Nanobody mutants against Porphyromonas Ribonuclease 3

Target, Ribonuclease 3 from Porphyromonas: MLSDILGFKPSRIAFYELAFRHSSCSLVDDEGYRLNNERLEFLGDSVLATAISGYLYRQHPHWDEGDMSQRRSAIVKRQINNVVAKKLRLDRFLIVRGEISQMSSDIMGNTLEALIGAIYLDKGYQAAEKFVLTRFIPVFHELEDSLTDTTTNYKSLLLEWAQKHHLNLEFRLISEPKRAHGHFNYAVFVDGHRIGSGIGMNKKEAHQNAAHDALEKLKRARDYRQKKKSSSSSEPE

Starting nanobody, numbered sequentially rather than by an antibody scheme: QLQLVESGGGLVQAGGSMRLSCAASRNIDDFVVGWHRQAPGKQRELVAKIMFGYKKYADSVKGRFTISRDNTKNTVYLQMNSLKVEDTAVYYCAALDFFERETYWGQGTQVTVSS

Modelled complex:
Amino acid sequence: MLSDILGFKPSRIAFYELAFRHSSCSLVDDEGYRLNNERLEFLGDSVLATAISGYLYRQHPHWDEGDMSQRRSAIVKRQINNVVAKKLRLDRFLIVRGEISQMSSDIMGNTLEALIGAIYLDKGYQAAEKFVLTRFIPVFHELEDSLTDTTTNYKSLLLEWAQKHHLNLEFRLISEPKRAHGHFNYAVFVDGHRIGSGIGMNKKEAHQNAAHDALEKLKRARDYRQKKKSSSSSEPE
Amino acid sequence: QLQLVESGGGLVQAGGSMRLSCAASRNIDDFVVGWHRQAPGKQRELVAKIMFGYKKYADSVKGRFTISRDNTKNTVYLQMNSLKVEDTAVYYCAALDFFERETYWGQGTQVTVSS
């Protein structure tokens, strides 16, 4: 539902229908003017920039205008708009002729700006600003923090998988280091069956590598079953 | 399914320069991409990443290393200048599919900086 994305119930639904109307699906009003999201996009671009500028002003009271301008440029980018729009799944509401995948990648980001323009006209600046701070900024920070932690928490992912399937997961020590440069070797078991193993310079690393190995093996097993189901005339080697 | 293949590593004298390349098997325009390194006996650490032109560097390499990408070639580069012995490590290319929450790693390329 659109209200889940907005964080409120729309009052003037016509603005939101228009925000989601790509120019390929333009309507013509009683006065002969084209109706699509382009004018809302224009408005929303300014509203977004204002909200980000206000955010930076409050978050960094000692930055000069050059610092704030550089930071804003990193946040308010065409490609970032596209990512945020995709994360919010705005494609579900888009009124467009043809396949989104075959159109300009900017359609999604343009739709986000048009949506911000619609929020502004429907509920005013404070609502549009809140939308930016609660839906846009967190996605940018998630992107900015991505790859910073090189250790994907494979153990947590495997534990979640096991919990979801009501399976018992256990890590068992296979060997300890015998020398200063030796490795811990752990295996991971599901309901008594070994599904992965890994080595590391410490217990934590060995657990992560064992979980990673298990996840890769589970993925290969899933891919093999899917390939076998979809293969009607092909034989594996 | 995304495969990443690093190249350009090798032996270089301290103060020298080297450029690493990471070729992706398919389009990575929507990926967050970066370089990590792992020195002997140490944990893998972020060196640099690039996200739609936004770049972030580890403090230890700021001003010396530059990350870039060429989306027409599905390739990510790490230009390493003013190399130090401490930069000796296996360098790994990484690409994160932000929406699928999957990170792909290359096999790594050795960089050795001799004094």

None of these binders has been made or tested; all structures and binding effects are predictions.

1. The starting nanobody is the first reference, and its Val32, in CDR1, rests against target Leu147. Will V32L let the binder engage the target more strongly? Prediction: No, far less strongly. The mutant cannot be placed reliably on the target, perhaps because leucine's extra carbon crowds Leu147.

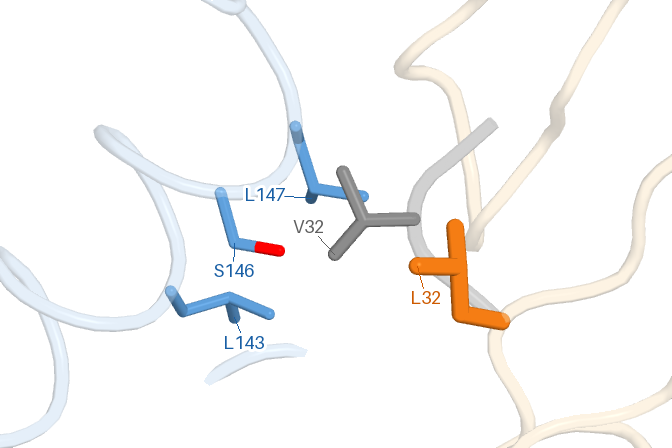
V32L, with the old side chain gray, the new one orange, and target Leu143, Ser146 and Leu147 blue. Dashes in these pictures mark polar contacts in a single prediction; some don't hold up in repeat predictions, and the text doesn't count them.

2. Binder Leu96, in CDR3, touches target Ser146 and Leu147. Does the L96Y mutant bind less or more avidly than the reference? Prediction: More avidly. Tyrosine keeps both contacts, and binder Met51 gains one with target Phe140. The broad ring probably covers this target loop better. L96Y joins the reference.

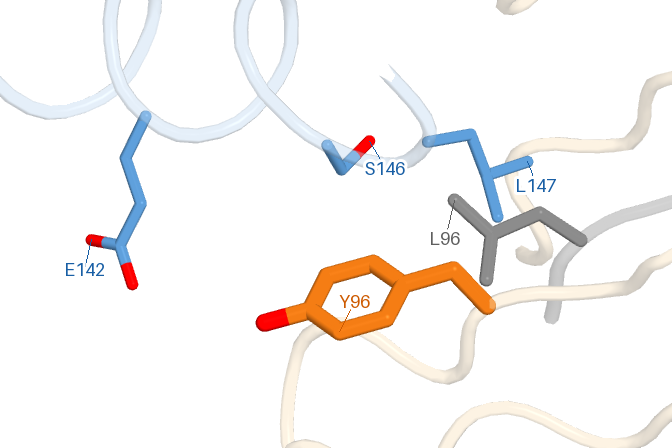
L96Y beside target Glu142, Ser146 and Leu147.

3. In CDR2, binder Phe52 lies against Gln79, Ile80 and Val83 on a target helix. Would F52Q hurt the binder's grip? Prediction: Yes, it would weaken binding greatly. Glutamine reaches only Gln79, the binder shifts, and its His36 and Lys49 each lose a hydrogen bond to the target's backbone. A polar amide seems a poor cover for hydrophobic Ile80 and Val83.

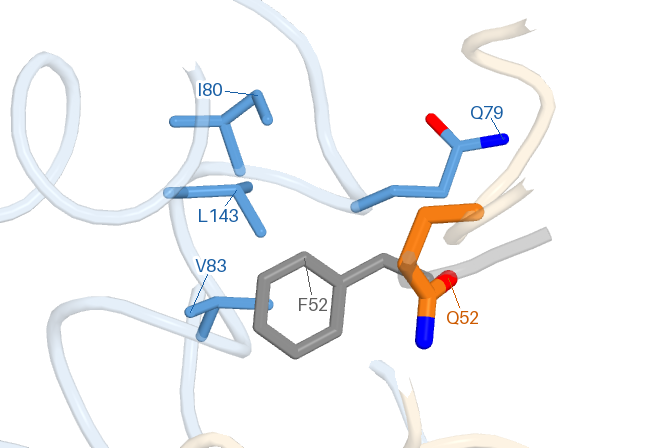
F52Q with target Gln79, Ile80, Val83 and Leu143.

4. Binder Arg101, in CDR3, forms a salt bridge with target Glu142 but sits near the target's positive Lys87. Does the R101D mutant hold on as well as the reference? Prediction: Yes, about as well. In a shifted pose, aspartate lies near negative Glu142, touches target Lys204 and hydrogen-bonds through its backbone to target Lys155. Gains and losses may cancel. The reference keeps arginine.

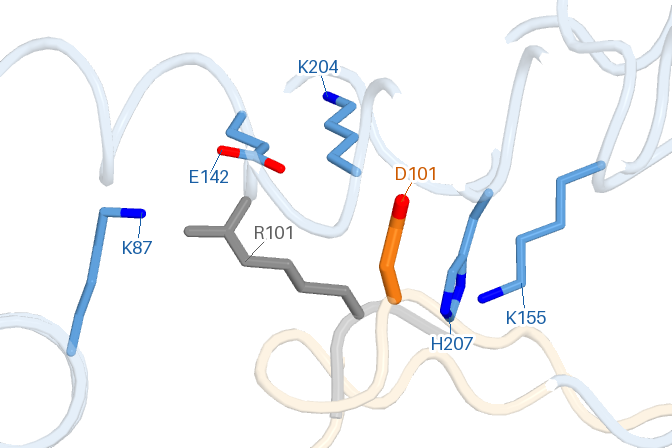
R101D among target Lys87, Glu142, Lys155 and Lys204.

5. R101I puts a hydrophobic side chain where that arginine pairs with target Glu142. If this were the only difference from the reference, would binding remain the same? Prediction: No, it would decrease sharply. No trustworthy pose emerges. Since aspartate also gives up that salt bridge, the likelier trouble is a nonpolar group in charged surroundings.

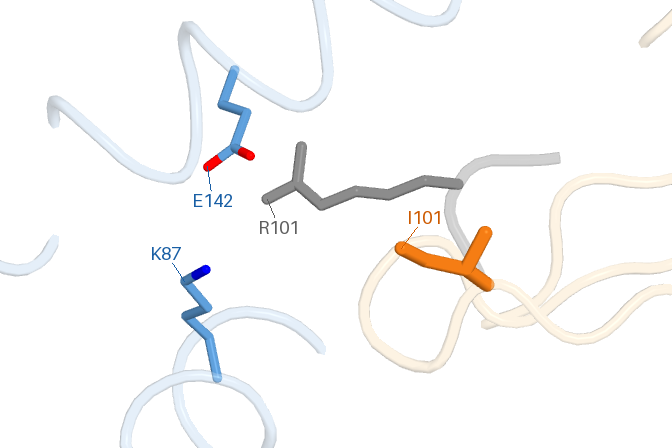
R101I near target Lys87 and Glu142.

6. Binder Val32 still touches target Leu147 in the reference carrying Tyr96. If V32L were made here, would you call the result a stronger or weaker binder? Prediction: Much weaker. Its placement is again uncertain, suggesting that leucine fits badly with either residue at position 96.

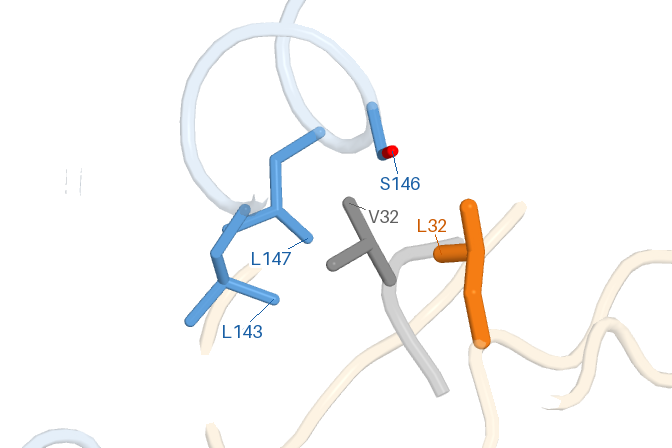
V32L beside target Leu143, Ser146 and Leu147.

7. Binder Tyr54, in CDR2, hydrogen-bonds to target Arg71 and touches Ala74. Will Y54W let the binder engage more strongly? Prediction: No, less strongly. Tryptophan keeps Ala74 and reaches target Ile80, Phe140 and Leu147, but drops the Arg71 bond. The binder shifts, its Lys49 and Lys56 meeting Leu147 while its His36 lets go of that residue. The bulkier ring may gain contacts at the expense of a better arrangement.

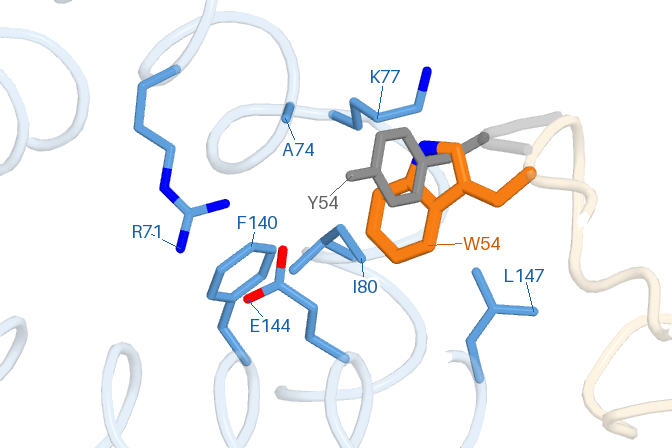
Y54W among target Arg71, Ala74, Ile80, Phe140 and Leu147.

8. Binder Met51, in CDR2, nestles against Phe140, Leu143 and Glu144 on a target helix. Does the M51R mutant bind less or more avidly than the reference? Prediction: Less avidly. Arginine keeps those contacts and hydrogen-bonds to the backbone of target Ala74, but approaches target Arg71. Repulsion, along with putting a charge against hydrophobic residues, probably outweighs the new bond.

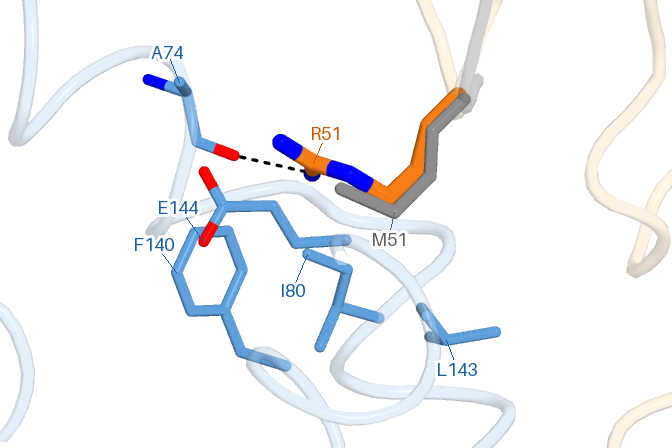
M51R with target Ala74, Phe140, Leu143 and Glu144.

9. Binder Phe98, in CDR3, spans target Val83, Lys87, Val139, Glu142 and Leu143. Would F98V hurt the binder's grip? Prediction: No, it would improve it greatly. Valine retains Lys87, Glu142 and Leu143, and its backbone now hydrogen-bonds to Lys87. A smaller side chain may let the loop settle better against the helices. F98V joins L96Y in the reference.

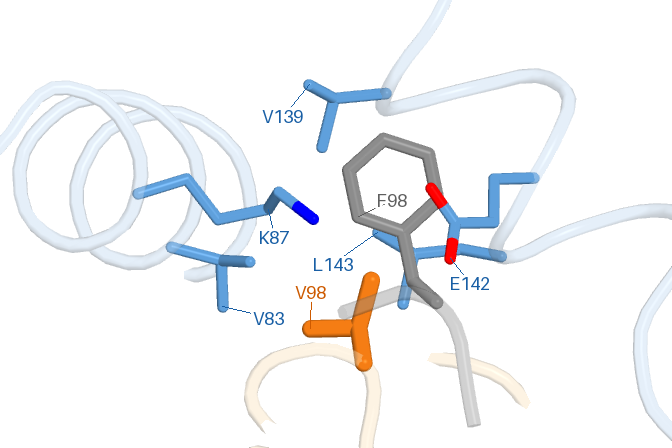
F98V among target Val83, Lys87, Val139, Glu142 and Leu143.

10. Binder Ala94, at the base of CDR3, touches target Leu147. Does the A94M mutant hold on as well as the reference? Prediction: No, it holds on far less well. The modelled complex is too uncertain to interpret, but methionine plausibly overfills a space suited to a methyl group.

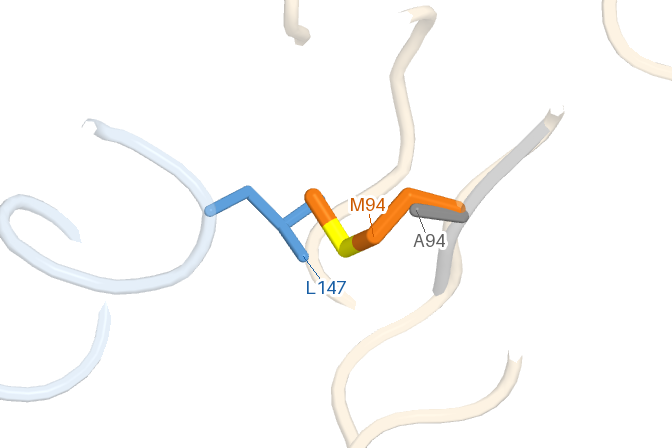
A94M laid onto the earlier design's pose, beside target Leu147.

11. Binder Phe99, in CDR3, lies across target Val83, Lys86 and Lys87. If F99S were the only swap in the reference, would binding remain the same? Prediction: No, it would decrease. Serine loses Val83 and only grazes the lysines. It is probably too short to cover their hydrocarbon stems as a ring can.

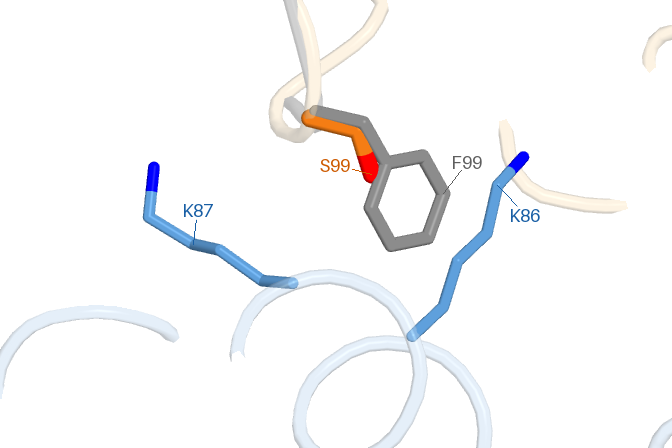
F99S near target Lys86 and Lys87, with the old binder laid onto the new pose.

12. F99Y adds a hydroxyl to that same ring over target Val83, Lys86 and Lys87. Would you call the result a stronger or weaker binder? Prediction: Stronger. Tyrosine keeps these contacts, while binder Val98 gains target Val83 and binder Phe52 loses target Leu143. A polar tip may suit the nearby lysines, though no new hydrogen bond explains the gain. F99Y joins the reference.

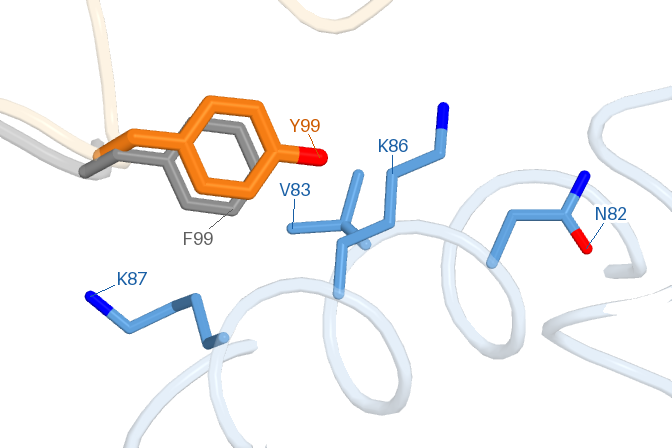
F99Y near target Asn82, Val83, Lys86 and Lys87, with the old binder laid onto the new pose.

13. Binder Gly34, in CDR1, just brushes target Leu147. Will G34E let the binder engage more strongly? Prediction: No, far less strongly. The mutant finds no dependable pose. Glycine likely leaves room for Leu147, which glutamate would fill with bulk and charge.

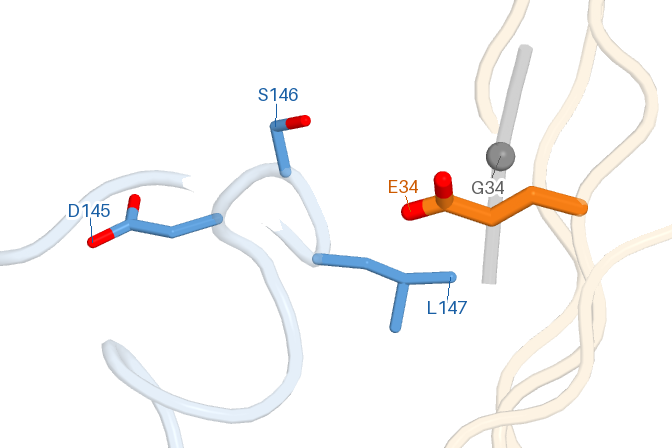
G34E beside target Asp145, Ser146 and Leu147.

14. Binder Val32 now touches both Leu143 and Leu147 of the target. Does the V32M mutant bind less or more avidly than the reference? Prediction: Far less avidly. Its position on the target is unresolved. Flexible methionine fares as leucine does, which points to a size limit.

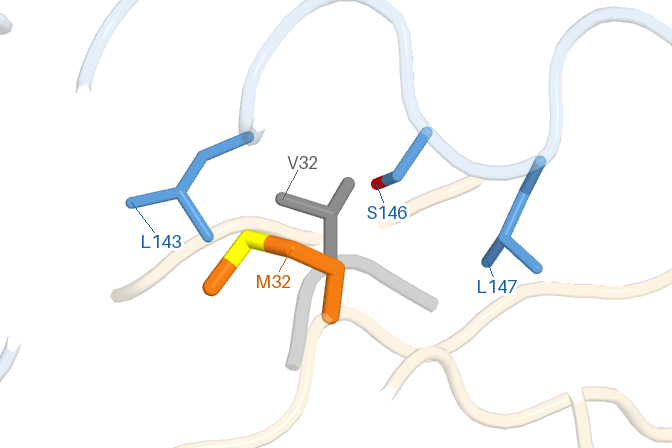
V32M with target Leu143, Ser146 and Leu147.

15. G34I puts a branched hydrophobic side chain where binder Gly34 skims target Leu147. Would it hurt the binder's grip? Prediction: Yes, it would weaken binding severely. No reliable complex results. With charged and nonpolar replacements both disfavored, lack of space is the simplest inference.

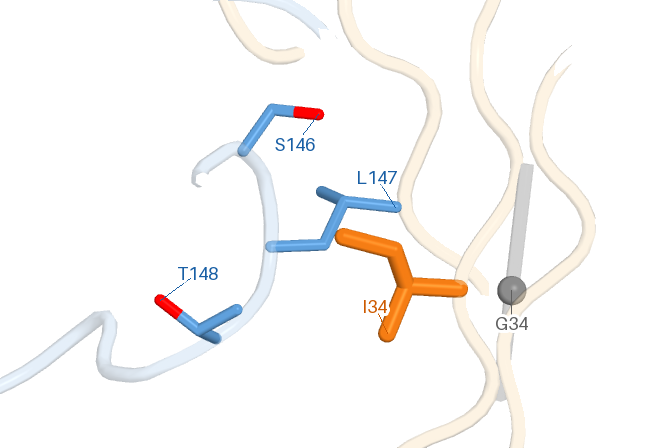
G34I laid onto the earlier design's pose, near target Ser146, Leu147 and Thr148.

16. Binder Val98 touches target Val83, Lys87, Glu142 and Leu143, and its backbone hydrogen-bonds to Lys87. Does the V98K mutant hold on as well as the reference? Prediction: No, it holds on far less well. Its contacts cannot be assigned with confidence. Lysine could in principle pair with Glu142, but is probably too long here and may be repelled by Lys87.

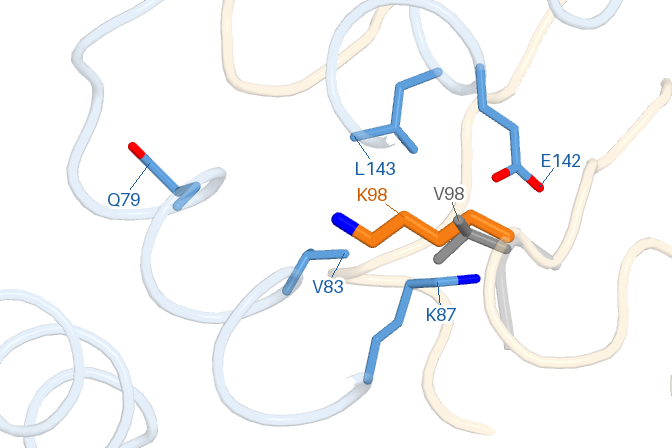
V98K laid onto the earlier design's pose, among target Val83, Lys87, Glu142 and Leu143.

17. Binder Arg101 still forms its salt bridge with target Glu142, close to Lys87. If R101T were the only difference from the reference, would binding remain the same? Prediction: Yes, about the same. Threonine scarcely reaches either residue, and binder Val98 loses target Val83. Relief from Lys87 repulsion may offset the lost bridge. Arginine stays.

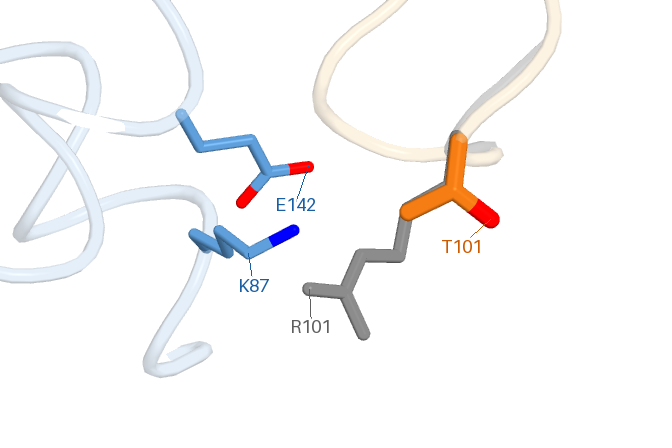
R101T near target Lys87 and Glu142, with the old binder laid onto the new pose.

The best design of the series carries L96Y, F98V and F99Y, and is predicted to bind far better than the start, in a confidently modelled pose: QLQLVESGGGLVQAGGSMRLSCAASRNIDDFVVGWHRQAPGKQRELVAKIMFGYKKYADSVKGRFTISRDNTKNTVYLQMNSLKVEDTAVYYCAAYDVYERETYWGQGTQVTVSS

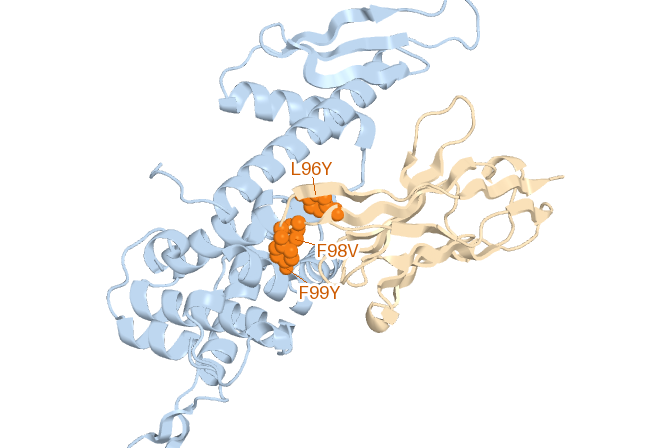
The final complex, with the target pale blue, the binder pale orange, and the side chains changed by L96Y, F98V and F99Y as orange spheres.

The predictions favor a binder that cradles target Leu147 and covers the neighboring helices around Val83 and Leu143. Near Leu147, they favor small residues at binder Val32, Gly34 and Ala94, with the ring of Tyr96 alongside, which in the final model also hydrogen-bonds to target Glu142. Binder His36 and Lys49 hydrogen-bond to the target's backbone, though no swap tests them directly.

On the helices, the preferred binder residues are uncharged Met51, aromatic Phe52 and Tyr99, and compact Val98. Position 101 appears to need polarity more than any particular charge. The predictions argue against extra bulk at 32, 34, 54 or 94, a large side chain at 98, positive charge at 51 or 98, trading the rings at 52 or 99 for smaller polar groups, and hydrophobic isoleucine at 101.